The target is a DUF5655 domain-containing protein from bacteria.

Target sequence: MRSIVEYLERVQILIKELSRVEIERYEEQVLSEERGNLRIRLRFFDNSLLEISEAIHIMKETFTWLSYRYHYQNPDGSIIFRYDNTPHHPDVDTYPDHKHVGESVINAARPGIEKVLSEVKEHIKSKG

Starting minibinder sequence: RRYTVRIYEFWGRDDDGREYVRYQIDVRDDERGRVRRFVIIFNASTSDALIRRQLDRFRRRFAA

Every structure and binding outcome described here is a computational prediction, and none has been measured.

The first step, V39->I in the binder's third strand, is predicted to be neutral. Either residue forms backbone hydrogen bonds with target Y26 and E28 and rests against target E27. Such strand pairing uses the main chain, which may be why an extra methyl group matters little. The starting sequence remains the working design.

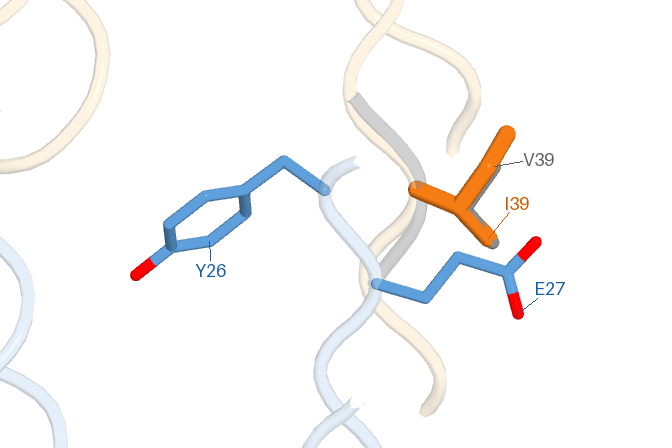
V39->I beside target Y26 and E27, with the old side chain in gray, the new one in orange and target residues in blue. In every panel, a dashed line is a polar contact in that particular model; the text follows the consensus of the predictions, so the two can differ.

With F42->W, farther along that strand, computed binding goes down sharply. Tryptophan keeps phenylalanine's contact with target V30 and also reaches target V5, while binder N43 and Q54 gain hydrogen bonds. These added contacts do not explain the drop, and F42 stays.

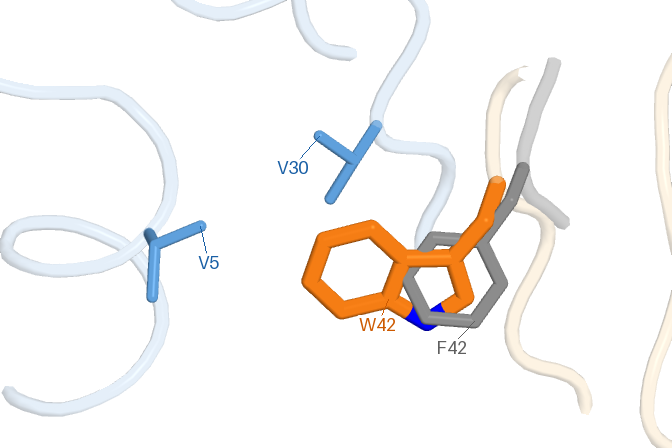
F42->W with target V5 and V30.

The combination V39->E/I40->Q/F58->G ranks far worse and yields no reliable bound arrangement. Glycine removes the ring that the binder's helix lays against target Q12 and Y26, and it tends to destabilize helices. The strand also trades hydrophobic residues for polar ones, including an acid near target E27. Any of these could be responsible, and all are discarded.

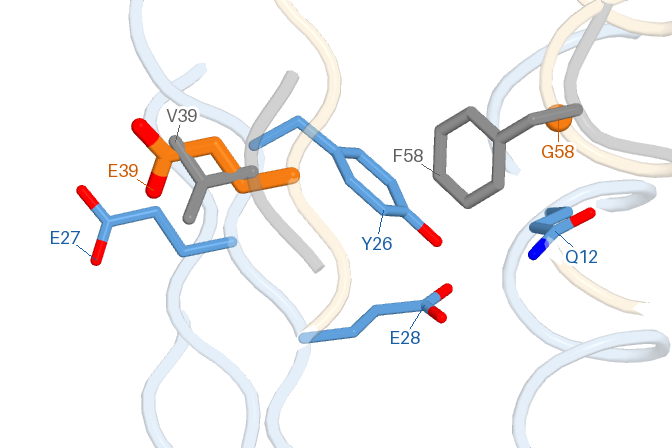
V39->E/F58->G with target Q12, Y26, E27 and E28, the variant laid onto the earlier design's pose.

Next, R37->M/I40->L/F58->D is strongly disfavored by the calculation, which cannot place the binder with confidence. Binder R37 and I40 only graze the target, so suspicion falls on putting a short, charged aspartate where a ring meets target Y26. This step does not isolate that mutation, and the working design is unchanged.

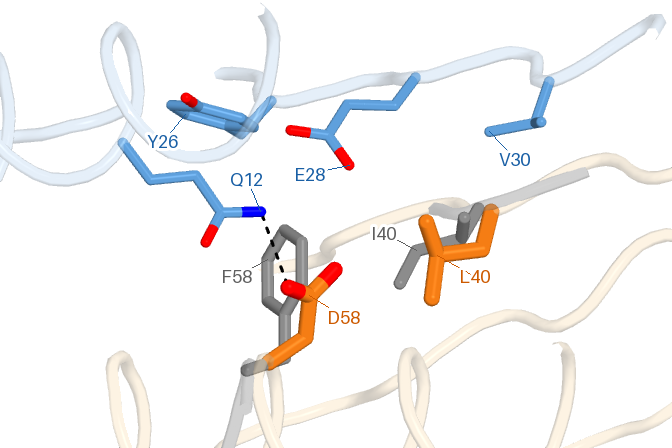
I40->L/F58->D near target Q12, Y26, E28 and V30.

Predicted affinity falls steeply with F38->D/F42->G/R57->H, and the complex is again uncertain. In the working design, F38 covers target I23 and Y26, F42 meets target V30, and R57 forms a salt bridge with target E9. Removing both rings and the dependable positive charge plausibly weakens several areas at once, so blame cannot be divided. None is kept.

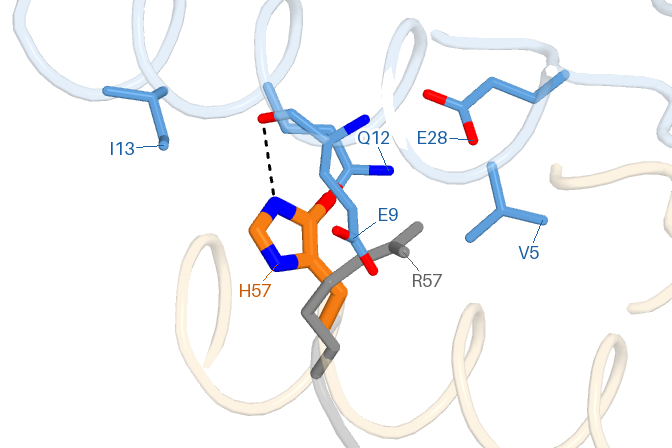
R57->H among target V5, E9, Q12, I13 and E28.

Near the end of the binder's helix, F62->Y is predicted to be beneficial and enters the working design. Phenylalanine touches target Q12 and K16, whereas tyrosine keeps only K16. Elsewhere, binder Y3 reaches target K16, and binder R36 meets target I23 and hydrogen-bonds to the backbone of target V21, while binder N43 lets go of target L31. The hydroxyl may suit this polar spot, though the gain could also come from the altered fit.

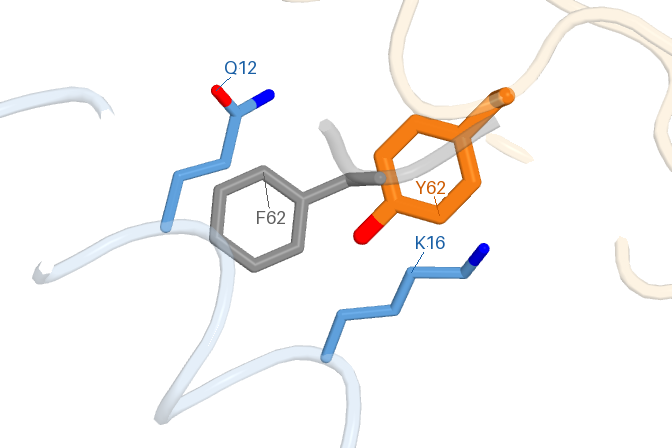
F62->Y with target Q12 and K16, the old binder laid onto the new pose.

On this background, R36->K/F58->H/R60->N ranks much worse and is dropped, having produced no trustworthy complex. Lysine may not reproduce binder R36's hydrogen bond to target V21, and histidine offers target Y26 a smaller, more polar ring. Binder R60 only brushes target E9 beforehand, but the effects cannot be separated.

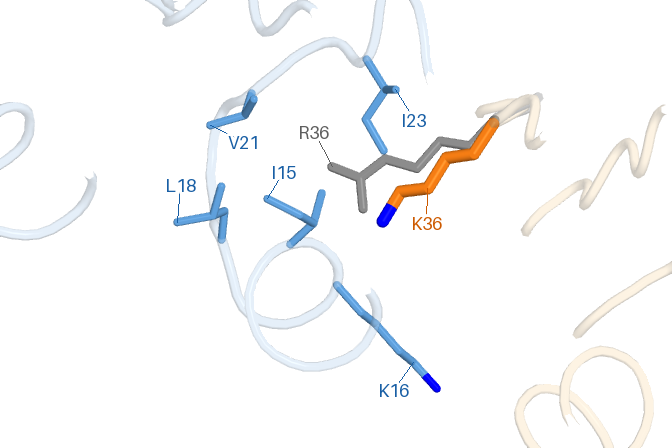
R36->K near target I15, K16, L18, V21 and I23.

The helix mutation R61->K sends computed binding far down. Arginine forms a salt bridge with target E9, lies along target Q12, I13 and K16, and hydrogen-bonds to that K16 through its backbone. Lysine keeps the charge but hardly engages these residues. The losses accompany the drop without proving its cause, and lysine is not adopted.

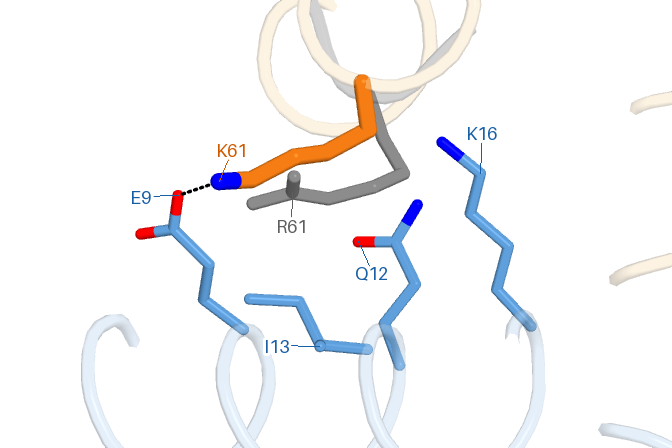
R61->K facing target E9, Q12, I13 and K16.

The calculation heavily disfavors V39->S/I41->N/F58->Y, so it is set aside. Backbone pairing survives, but neither new strand residue lies against target E27. Tyrosine 58 gives up target Y26 and hydrogen-bonds to target E28. The cost could come from that shift or from losing valine and isoleucine, whose branched side chains favor strands.

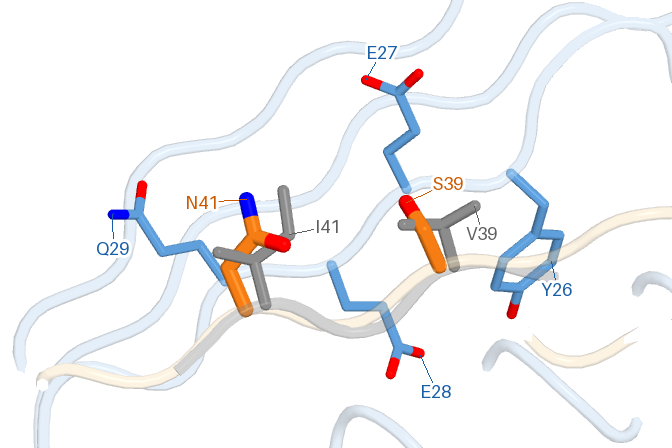
V39->S/I41->N along target Y26, E27, E28 and Q29.

On its own, F38->I is predicted to be highly deleterious, leaving the binder's placement unresolved. Isoleucine is still hydrophobic, but it branches close to the backbone and may fit poorly where phenylalanine lies over target I23 and Y26. The working design is unchanged.

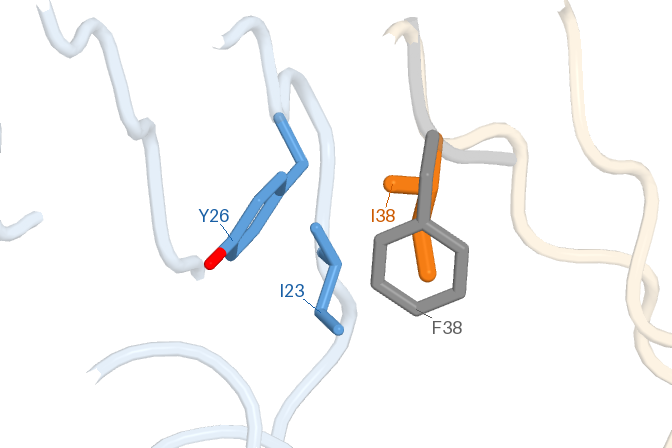
F38->I beside target I23 and Y26.

With R61->A, predicted affinity rises, and the mutation is carried forward. Alanine retains only the backbone hydrogen bond to target K16. Binder R60 takes over the salt bridge with target E9 and binder R57 hydrogen-bonds to target Q12, although binder Y3 leaves target K16. The side-chain contacts of R61 thus appear dispensable, and their loss alone cannot explain the lysine result. A small, helix-favoring residue may give its neighbors room that lysine does not.

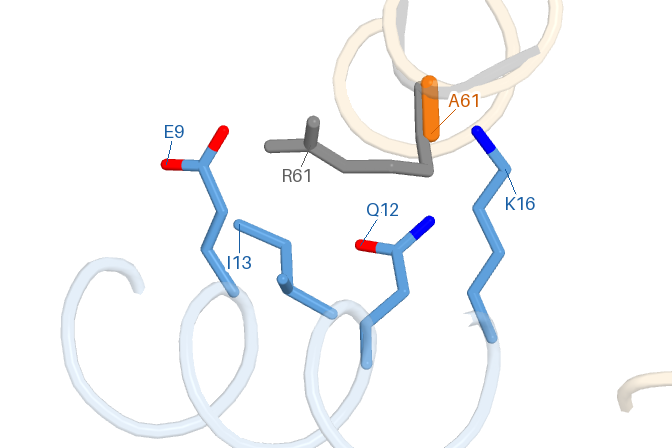
R61->A facing target E9, Q12, I13 and K16.

The step D30->N/F38->L/V39->I ranks better and becomes the working design. Binder residue 30 sits in a loop with no lasting target contact, and I39 keeps valine's contacts. Leucine 38 holds target Y26 but releases target I23. Binder I40 now meets target V30 and binder N43 regains its hydrogen bond to target L31, while binder R36, L50 and R60 lose their links to target V21, S32 and E9, respectively. No single mutation can be credited, but leucine is tolerated at 38, perhaps because it branches farther out than isoleucine.

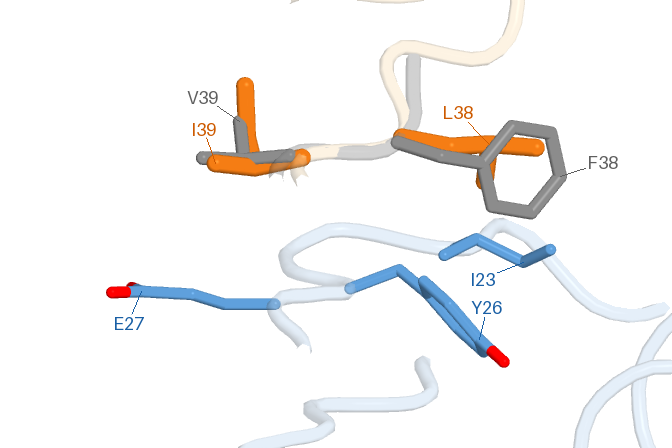
F38->L/V39->I with target I23, Y26 and E27.

After R37->L, computed binding is about the same. Both side chains at this strand position merely skim target Y26, which probably explains why the charge matters little. R37 stays.

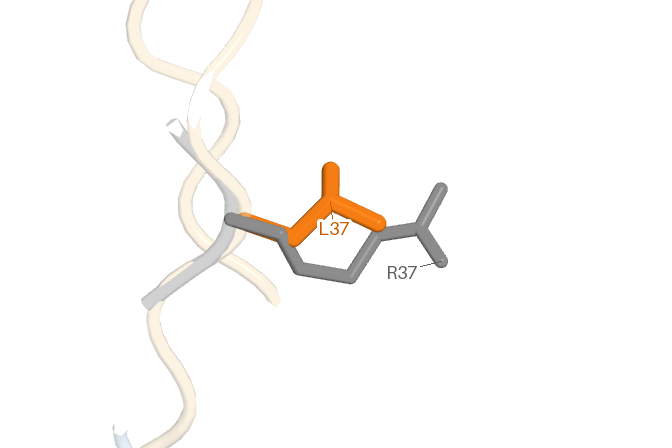
R37->L, with no target residue close enough to be drawn.

Predicted affinity falls a long way with I40->M. Isoleucine sits against target E28 and V30, whereas methionine scarcely reaches them, and binder N43 loses its hydrogen bond to target L31. The stiffer, branched isoleucine probably seats this stretch of strand better, and it is retained.

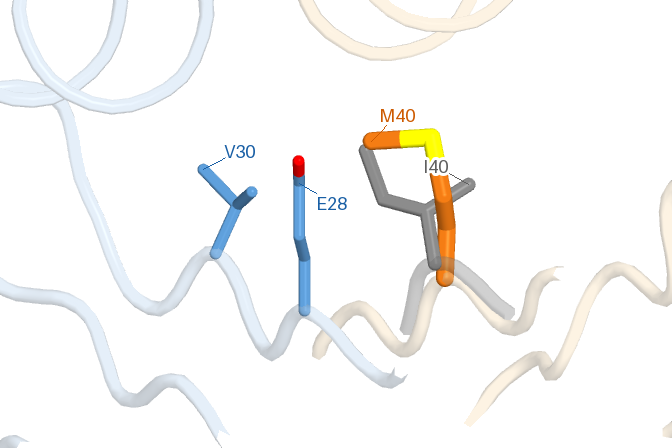
I40->M beside target E28 and V30.

Tried alone, F58->H is strongly disfavored by the calculation, and no convincing complex emerges. Phenylalanine, which stays, now spans Q12 on the target's helix and Y26 and E28 on its strand. The isolated mutation suggests that a smaller, more polar ring cannot fill this junction adequately.

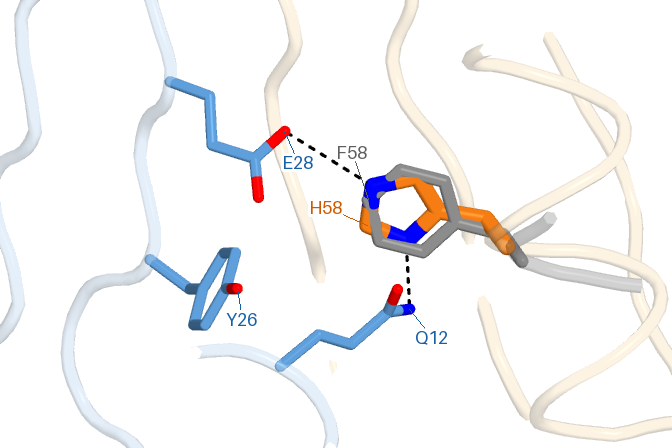
F58->H among target Q12, Y26 and E28.

At the same position, F58->K ranks far worse, with no dependable placement. Lysine could in principle pair with target E28, but a flexible, charged chain seems a poor substitute for a flat, nonpolar face. F58 is kept again.

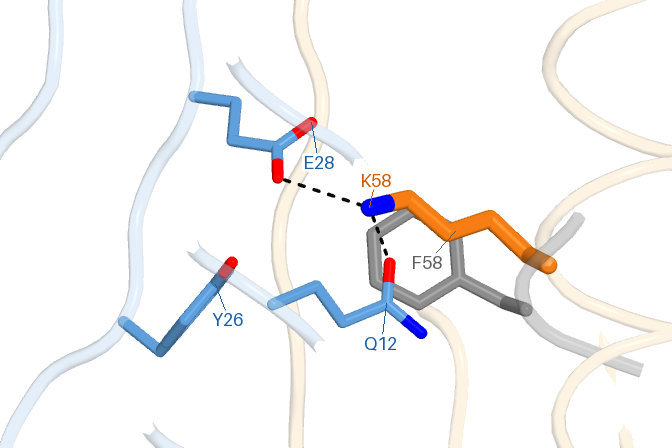
F58->K among target Q12, Y26 and E28.

Together, L38->M/F42->L/R53->Y make computed binding go down markedly and are rejected. The new strand residues still touch target Y26 and V30, respectively. On the helix, tyrosine 53 trades arginine's salt bridge with target E33 for contact with target V5 and a hydrogen bond to target E9. The lost charge pair or a poorer hydrophobic fit could account for the result.

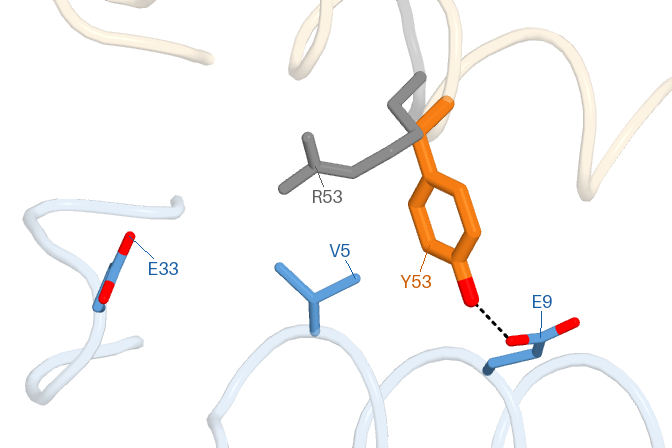
R53->Y with target V5, E9 and E33.

The strand mutation R36->N is predicted to be neutral. Asparagine leans on target I23 just as arginine does, suggesting that neither length nor charge is essential here. The working design keeps R36.

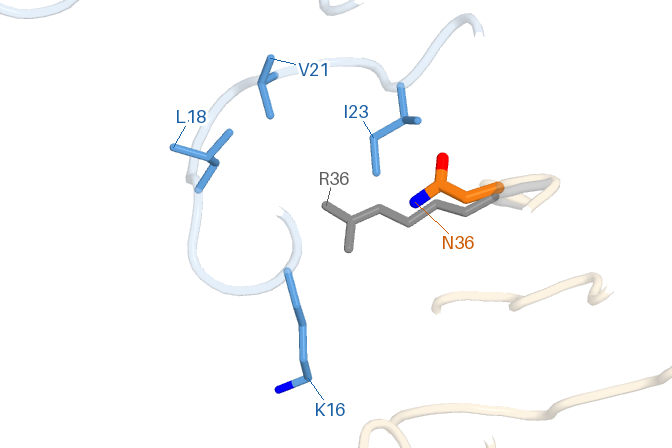
R36->N near target K16, L18, V21 and I23.

With R57->K in the helix, predicted affinity falls sharply. Arginine lies against target L8 and E9, hydrogen-bonds to target Q12 and forms a salt bridge with target E28. Lysine instead touches target V5 and pairs with target E9, while binder I40 loses its hold on target E28 and V30. Arginine's broad guanidinium group probably ties the target's helix and strand together in a way that a single amino group cannot, and R57 stays.

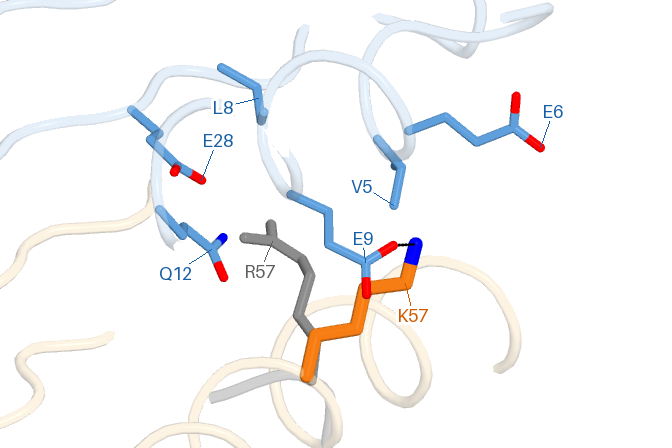
R57->K among target V5, E6, L8, E9, Q12 and E28.

The best design overall carries D30->N/F38->L/V39->I/R61->A/F62->Y. It ranks far better than the start, and its interface is predicted with confidence.

Final sequence: RRYTVRIYEFWGRDDDGREYVRYQIDVRDNERGRVRRLIIIFNASTSDALIRRQLDRFRRAYAA

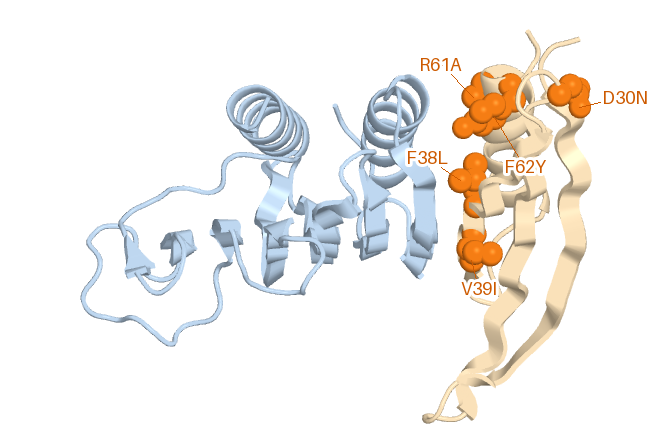
The final complex, with the target in pale blue, the binder in pale orange and side chains that differ from the start as orange spheres.

The predictions favor a binder that pairs a strand with target Y26 to V30 and lays a helix alongside the target's helix. Binder positions 39 and 41 supply the backbone pairing, with valine or isoleucine at 39 and isoleucine at 41. Around them, the preferred side chains are hydrophobic and specific in shape: leucine or phenylalanine at 38 against target Y26, isoleucine at 40 against target E28 and V30, and phenylalanine at 42 against target V30. Binder positions 36 and 37 appear more forgiving.

On the binder's helix, the calculations favor phenylalanine at 58 and arginine at 57, each spanning the target's helix and strand, along with a small alanine at 61 and tyrosine at 62 beside target K16. Arginine at 53 pairs with target E33, though its contribution is not isolated. The predictions argue against polar or charged replacements at 58, lysine at 57 or 61, isoleucine at 38, methionine at 40 and tryptophan at 42. Polar replacements in the middle of the pairing strand also look unfavorable, although that evidence comes only from combined mutations.